The binder covers a patch on a calponin-homology (CH) domain-containing protein made of a loop and the helices around it. The patch mixes nonpolar side chains with acidic and basic ones, and the helical minibinder meets it with its first two helices and the loop between them.

Target sequence: MLLEWCRARTRGYAHVDVQNFSGSWGSGLAFCALLHSFFPDAFDYAALDPSARRENFALAFATAEERADCAPLLEVEDMVRLPVPDAKCVYTYVQELYRCLVAKGLVKTKKR

Starting binder: SESKRIERQKKVAAALMRAAKEGKLDPDTLAFFVEKGRRKLRENPEDFEELPERREELFAAFDEIAAEIVRVHSQ

Predicted structure:
């Protein structure tokens, strides 16, 4: 299940507690943490500022495109134009990121 | 560069077509992303000055995705 996967991948990251696909993603750090969990050399997570929303979104989306070959479906303006991120848009993007990571062999998907 | 920006939009279109064919995501949300792609094509003609036929190809690709969303949703 995608939400539980997000929670597991981001466990232990400061400022991140993924409970939904809306408000939990508002600072941009949930995206950053998710990507950092797979690409810890891409940026220094501890240096990120939870109030720097635009920078956090931009960093995460660029990292996803560069490292995961994830199509840039979301842009910074999509995330900041509403008081709370649109859950269906975030879900769609995270599902695509998941698929890209699976395609790169970074997520195990074998059924038993 | 113009070529890199065009390839980026091709990746967006490909991802949306895969999602549309799979039928597991909300069709209105997919339509939002398709229209976002169309808007980028309309609002940024300067991105295609060297390769104007690529802009028309991308419009056609987004049109095909929109049709596929309807087809899959309608069953």
């Amino acid at each position: 299940m995608l939400l539980e996967w997000c929670r597991a991948r981001t466990r232990g990251y400061a400022h991140v507690d993924v409970q939904n696909f809306s408000g939990s993603w508002g600072s941009g750090l949930a995206f950053c943490a998710l990507l950092h969990s797979f690409f810890p050399d891409a940026f220094d997570y501890a240096a990120l500022d939870p109030s720097a929303r635009r920078e956090n979104f931009a960093l995460a989306f660029a990292t996803a495109e560069e490292r995961a070959d994830c199509a840039p479906l979301l842009e910074v303006e999509d995330m900041v134009r509403l008081p709370v991120p649109d859950a269906k848009c975030v879900y769609t993007y995270v599902q695509e990121l998941y698929r890209c990571l699976v395609a790169k062999g970074l997520v195990k998907t074998k059924k038993r | 560069s113009e070529s890199k920006r065009i390839e980026r939009q091709k990746k967006v279109a490909a991802a949306l077509m895969r999602a549309a064919k799979e039928g597991k995501l909300d069709p209105d949300t997919l339509a939002f992303f398709v229209e976002k792609g169309r808007r980028k094509l309309r609002e940024n003609p300067e991105d295609f000055e060297e390769l104007p036929e690529r802009r028309e190809e991308l419009f056609a690709a987004f049109d095909e995705i929109a049709a596929e969303i309807v087809r899959v949703h309608s069953q």

Nothing here is measured: every structure and outcome is a computed prediction. Each round is compared with the parent sequence, the best design so far, which stays in place unless a round beats it.

Problem: Binder Leu16 in helix 1 touches target Leu73, while Phe33 in helix 2 nestles against target Leu73, Leu74, Cys89 and Thr92. Do L16M and F33G reduce affinity?

Solution: Yes, predicted affinity falls sharply. No reliable binding arrangement emerges. Glycine removes a broad nonpolar contact and tends to destabilize helices, making it the likelier culprit.

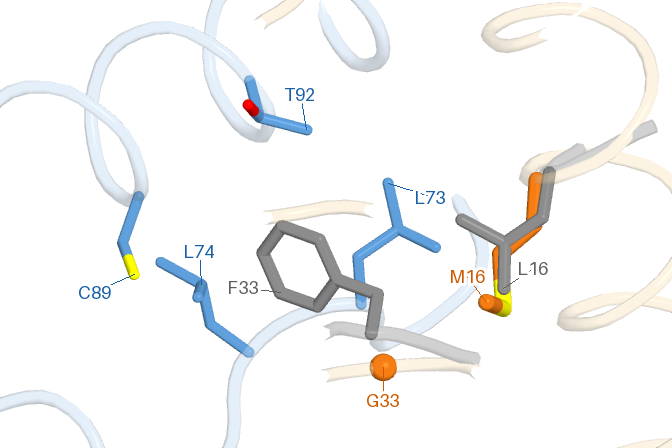
F33G and L16M near target Leu73, Leu74, Cys89 and Thr92, with old side chains gray, new ones orange and target residues blue. Throughout, dashed lines are the polar contacts of just the one model drawn; the description keeps to bonds found in a majority of the models.

Problem: Binder Arg8, Arg18 and Asp26 form salt bridges with target Glu65, Glu96 and Lys88 respectively, and Val12 touches target Pro72 and Leu73. Are R8K, V12H, R18H and D26E together enhancing, neutral or detrimental?

Solution: Strongly detrimental, by prediction. Again the binder finds no convincing position. Histidine may be too polar at 12 and too weakly charged at 18.

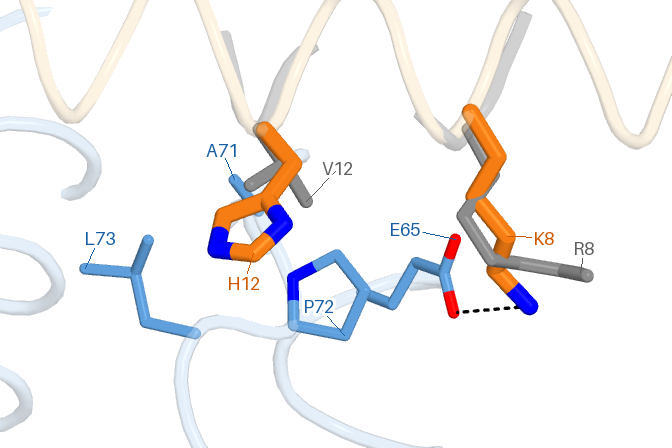
R8K and V12H near target Glu65, Ala71, Pro72 and Leu73.

Problem: Binder Leu16 rests on target Leu73, and Leu30 in helix 2 has no lasting target contact. Do L16V and L30R make the binder stickier?

Solution: No, it is predicted to be much less sticky. Val16 still reaches Leu73 and Arg30 stays off the target, but packing against target Tyr91, Cys89 and Asp78 thins out elsewhere. Losing two leucines may disturb the binder's own core.

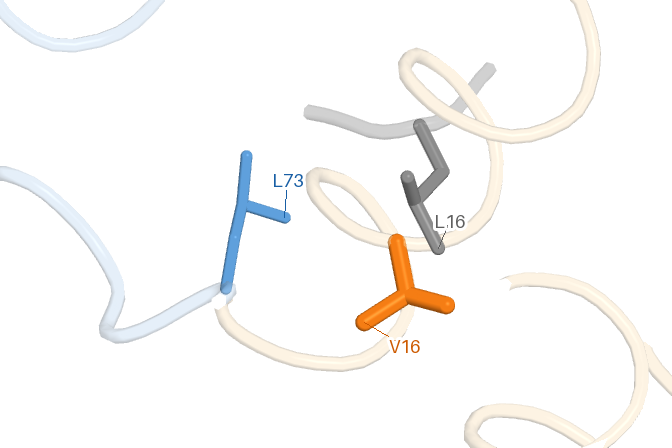
L16V beside target Leu73.

Problem: Binder Lys11 grazes target Asp69 and Ala71, Val12 touches target Pro72 and Leu73, and binder Asp28 and Val72 sit clear of the interface. Does binding rise after K11R, V12Y, D28E and V72I?

Solution: No, modelled binding stays roughly flat. Arg11 pairs with target Glu65 and Tyr12 keeps valine's partners, but binder Lys36 loses its salt bridge to target Glu75. Gains and losses may cancel.

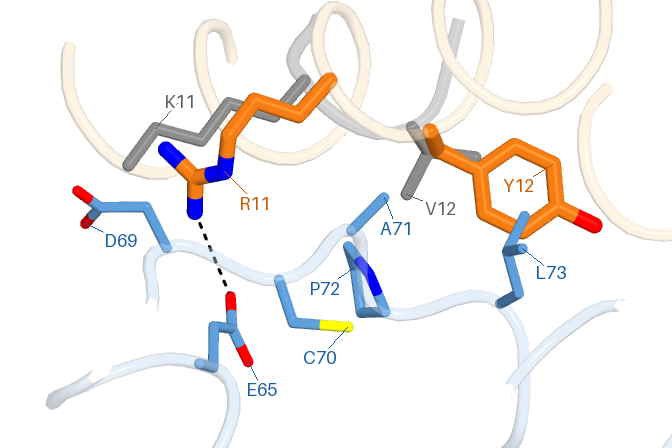
V12Y and K11R near target Glu65, Asp69, Pro72 and Leu73.

Problem: In helix 2, binder Phe32 leans on target Cys89, and Phe33 covers both that residue and target Leu73, Leu74 and Thr92. Do F32L and F33Q reduce affinity?

Solution: Yes, predicted affinity decreases. Leu32 loses touch with the target, and Gln33 offers only a hydrogen bond to the Leu73 backbone. That is probably poor compensation for an aromatic ring on a largely nonpolar surface.

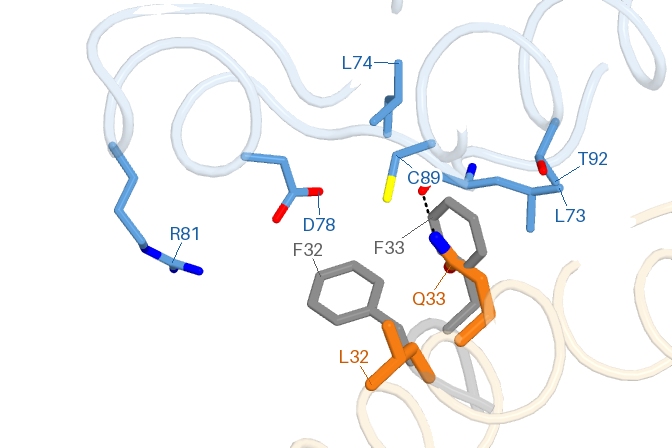
F33Q and F32L near target Leu73, Leu74, Cys89 and Thr92.

Problem: Binder Arg8 touches target Glu65 and Pro72, Ala15 touches target Glu96, Leu30 has no target partner, and Phe33 lies over the target's Leu73 patch. How should R8Y, A15K, L30Y and F33I be classified?

Solution: Strongly detrimental, as computed. No dependable complex forms. Giving up a salt bridge and the Phe33 ring together could explain it, though no single substitution can be blamed.

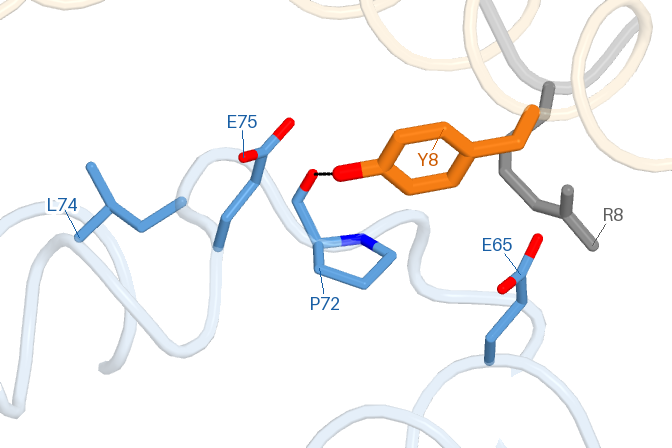
R8Y near target Glu65, Pro72, Leu74 and Glu75.

Problem: Along helix 2, binder Thr29 touches target Lys88 and Cys89, Phe32 touches Cys89, Lys36 bridges to target Glu75 and Asp78, and Lys40 to Glu75. Do T29V, F32M, K36R and K40Y make the binder stickier?

Solution: No, it is expected to be far less sticky. Val29 keeps threonine's contacts and Arg36 still pairs with Asp78, but Met32 only skims Cys89 and Tyr40 loses contact. Both salt bridges to Glu75 disappear, a plausible part of the cost.

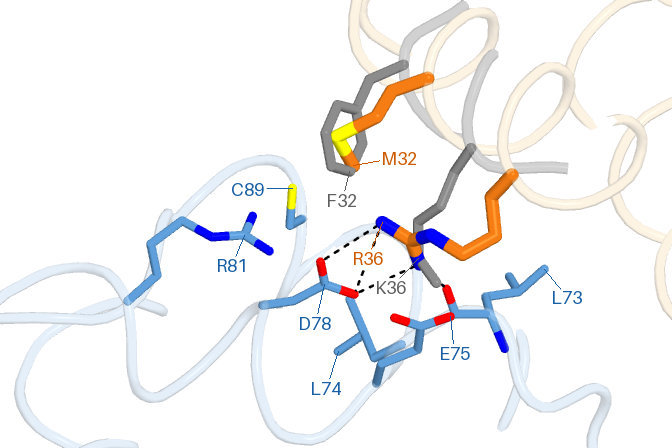
K36R and F32M near target Leu73, Glu75, Asp78 and Cys89.

Problem: Binder Arg8 pairs with target Glu65 and touches Pro72, while Phe32 meets target Cys89. Does binding rise after R8K and F32N?

Solution: No, predicted binding holds about level. Lys8 preserves the salt bridge, and Asn32 leaves the interface. The ring at 32 looks dispensable, which points to Phe33 as the costlier loss in round 5.

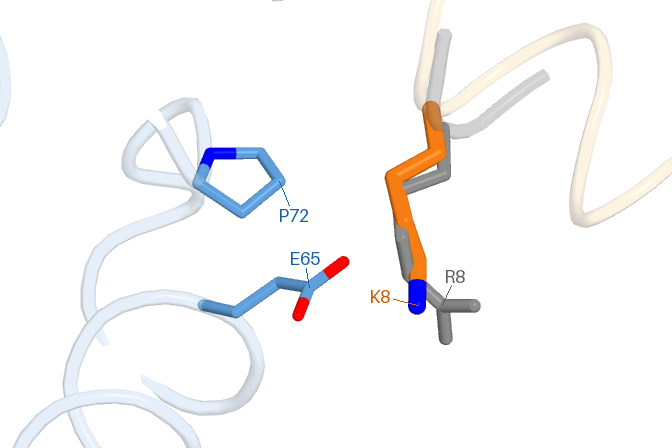
R8K beside target Glu65 and Pro72.

Problem: Binder Gln9 and Ala19, both in helix 1, make no lasting target contact. Do Q9R and A19M reduce affinity?

Solution: No, predicted affinity increases, and this becomes the parent sequence. Met19 reaches target Thr92 and Glu96, while Arg9 makes no steady contact. Methionine's long, flexible side chain probably fills space that alanine leaves empty, although it is not tested alone.

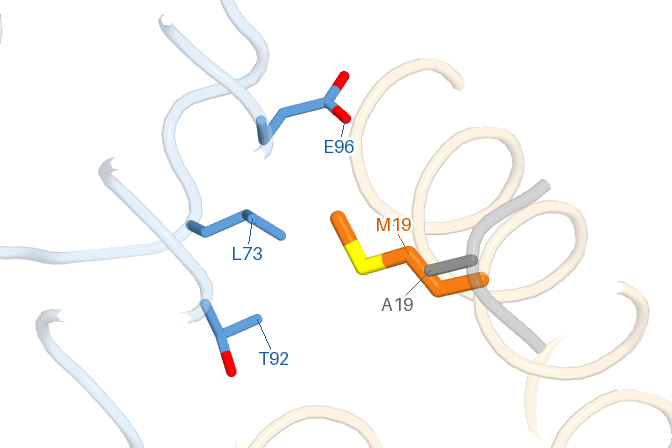
A19M near target Leu73, Thr92 and Glu96.

Problem: Binder Asp26, in the loop, pairs with target Lys88. Binder Lys36 bridges to target Glu75 and Asp78 and now hydrogen-bonds to the Leu73 backbone. Are D26E and K36M enhancing, neutral or detrimental?

Solution: Detrimental, in the prediction. Glu26 lets go of Lys88, and Met36 merely rests on Asp78. Binder Arg39 picks up a salt bridge to Asp78, apparently too little to replace the lost polar contacts.

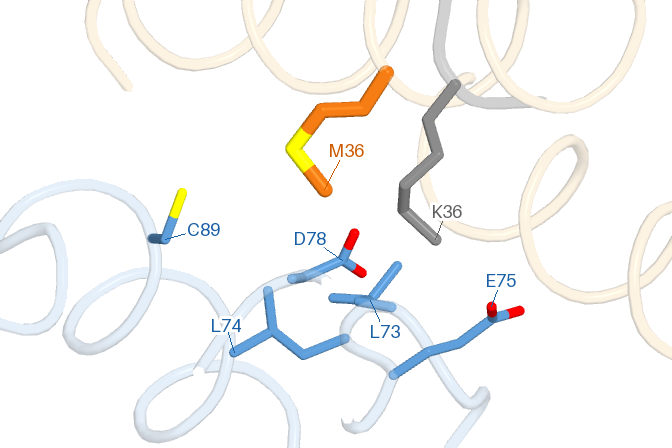
K36M near target Leu73, Glu75 and Asp78.

Problem: In this parent sequence, binder Lys11 pairs with target Asp69, and Arg18 pairs with target Glu96 while lying close to the like-charged Arg99. Do K11E and R18E make the binder stickier?

Solution: No, it is modelled as far less sticky. Glu18 gains a salt bridge to Arg99, but both original bridges vanish and Glu11 only brushes target Ala71. Helix 1 faces several acidic residues, so two charge reversals likely bring repulsion.

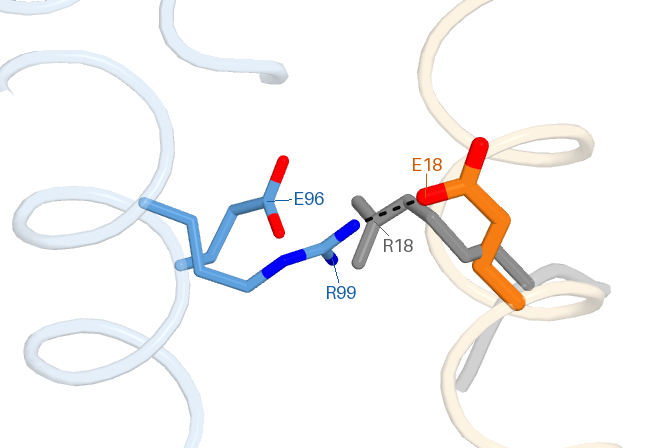
R18E near target Glu96 and Arg99.

Problem: Binder Asp26 pairs with target Lys88, and Phe32 now touches target Arg81 and Cys89. Does binding rise after D26T and F32Y?

Solution: No, predicted binding falls. Tyr32 adds a hydrogen bond to target Asp78, but Thr26 has no partner and binder Lys36 loses target Glu75. The missing salt bridges probably outweigh the new bond.

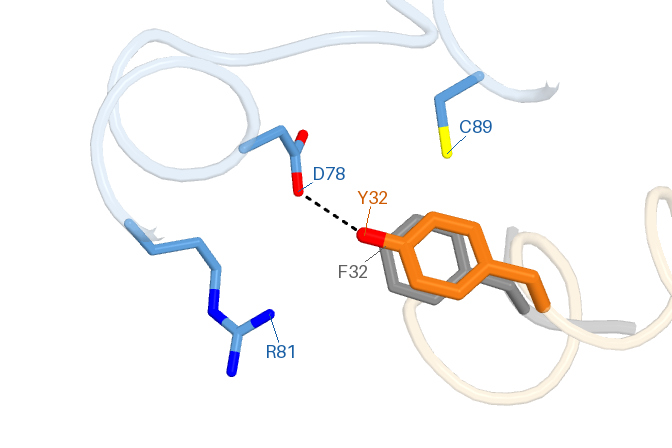
F32Y near target Asp78, Arg81 and Cys89.

Problem: Binder Lys4 is clear of the target, Val12 touches target Pro72, Ala15 grazes target Ala71 and Glu96, and Leu25 in the loop meets target Tyr91. Do K4F, V12I, A15V and L25P reduce affinity?

Solution: No, computed affinity increases, and all four pass into the new parent sequence. Val15 settles against target Leu73 and Glu96, Ile12 stays on Pro72, Pro25 meets target Thr92, and Phe4 just brushes target Glu65. Slightly larger nonpolar side chains may fit more snugly, and proline may stiffen the loop.

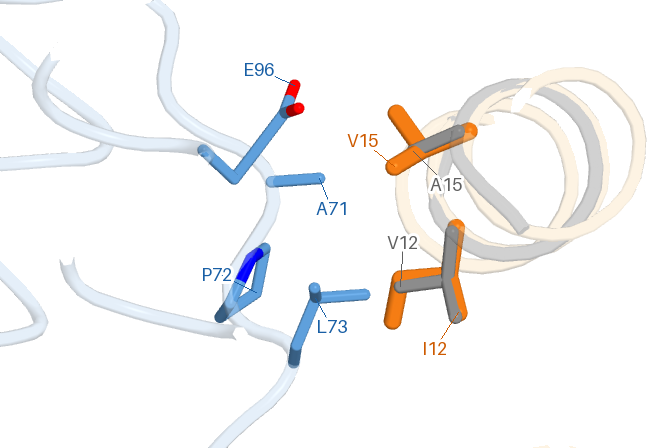
V12I and A15V near target Ala71, Pro72, Leu73 and Glu96.

Problem: Binder Arg8 pairs with target Glu65, Lys11 now hydrogen-bonds to the target's Asp69 backbone, Val15 touches target Leu73 and Glu96, and Thr29 touches target Lys88. How should R8K, K11R, V15A and T29V be classified?

Solution: Detrimental, by prediction. Lys8 and Arg11 both pair with Glu65, and Val29 adds target Thr92, but the Asp69 bond is gone and Ala15 falls short of Leu73. Since R8K and K11R each appear in a neutral round, the smaller residue at 15 is a reasonable suspect.

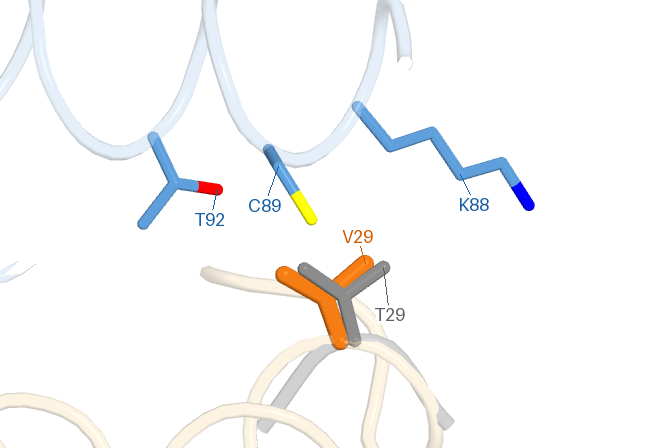
T29V near target Lys88, Cys89 and Thr92.

Problem: Binder Lys11 holds the target's Asp69 backbone, Leu16 touches target Leu73, and Asp26 and Lys40 pair with target Lys88 and Glu75 respectively. Do K11L, L16F, D26E and K40L make the binder stickier?

Solution: No, it is predicted to be much less sticky. Phe16 keeps Leu73, and this time Glu26 holds on to Lys88. However, Leu11 loses contact and Leu40 can only lean on Glu75, so removing the two lysines is a likely cost.

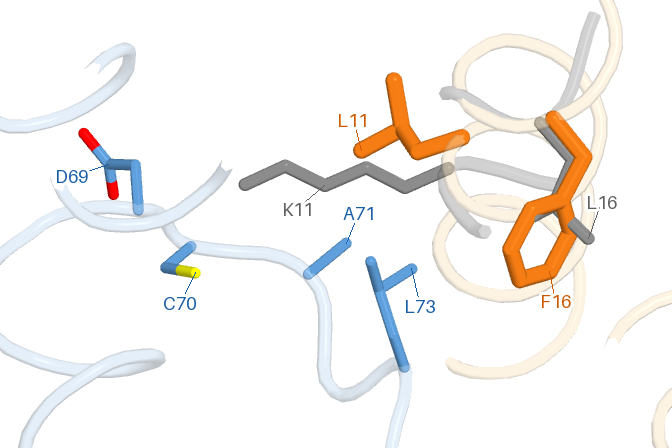
K11L and L16F near target Asp69, Cys70, Ala71 and Leu73.

Problem: Binder Arg8 pairs with target Glu65, and both it and Ile12 touch target Pro72. Does binding rise after R8E and I12A?

Solution: No, modelled binding falls. Glu8 puts a negative charge beside Glu65, and Ala12 only grazes the target loop. Repulsion and looser packing may both contribute.

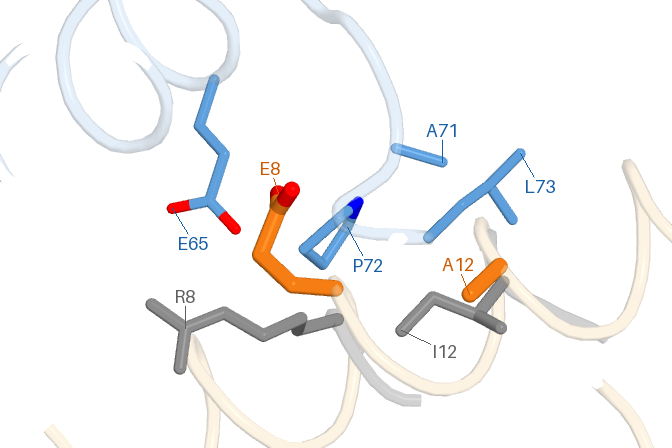
R8E and I12A near target Glu65, Ala71, Pro72 and Leu73.

Problem: Binder Phe4 brushes target Glu65, and Phe32 rests on target Cys89. Do F4I and F32Y reduce affinity?

Solution: No, predicted affinity is about steady. Ile4 makes no lasting contact, while Tyr32 hydrogen-bonds to target Asp78 and Arg81. The contacts don't explain why this brings no gain, but tyrosine's tolerance here casts suspicion on D26T in round 12.

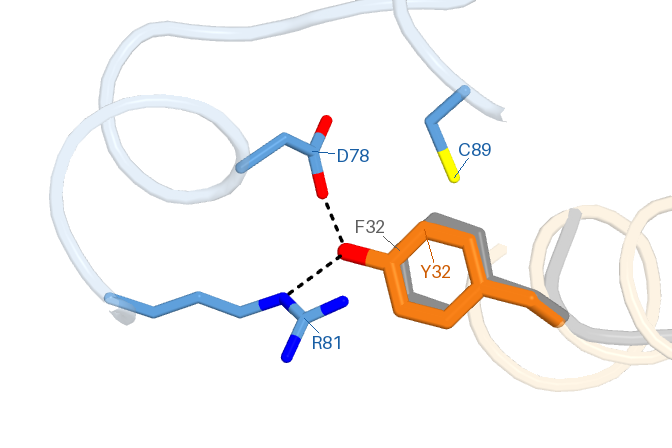
F32Y beside target Asp78, Arg81 and Cys89.

The best design is the parent sequence from round 13, carrying K4F, Q9R, V12I, A15V, A19M and L25P. It is predicted to bind far better than the start, with a confidently modelled interface.

Final binder: SESFRIERRKKIAAVLMRMAKEGKPDPDTLAFFVEKGRRKLRENPEDFEELPERREELFAAFDEIAAEIVRVHSQ

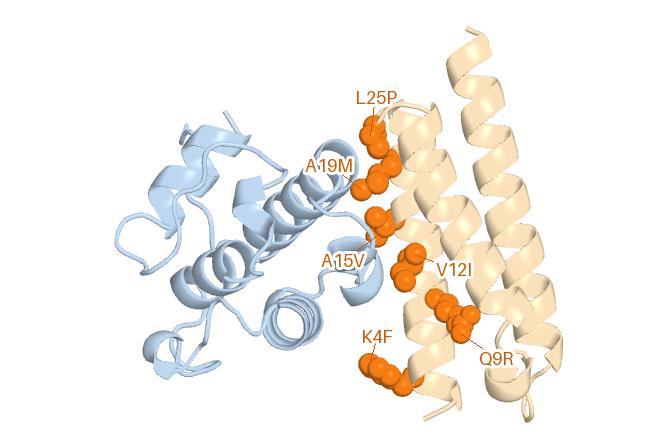
The final complex, with the target pale blue, the binder pale orange and side chains that differ from the start as orange spheres.

Because substitutions come in groups, the lessons for single positions are inferences. The predictions favor a nonpolar center, with binder Phe33 over target Leu73, Leu74, Cys89 and Thr92. Ile12, Val15, Leu16 and Met19 extend that coverage along helix 1, and Pro25 adds to it from the loop.

Around this center they favor complementary charges: positive binder side chains at 8, 11 and 18 facing target Glu65, Asp69 and Glu96, lysines at 36 and 40 facing target Glu75 and Asp78, and aspartate at 26 facing target Lys88. Binder positions 4 and 32 look more forgiving. The changes to avoid are reversing or removing those charges, replacing Phe33, shrinking residues 12 and 15, and swapping out Leu16 or Leu30, which may also support the binder's fold.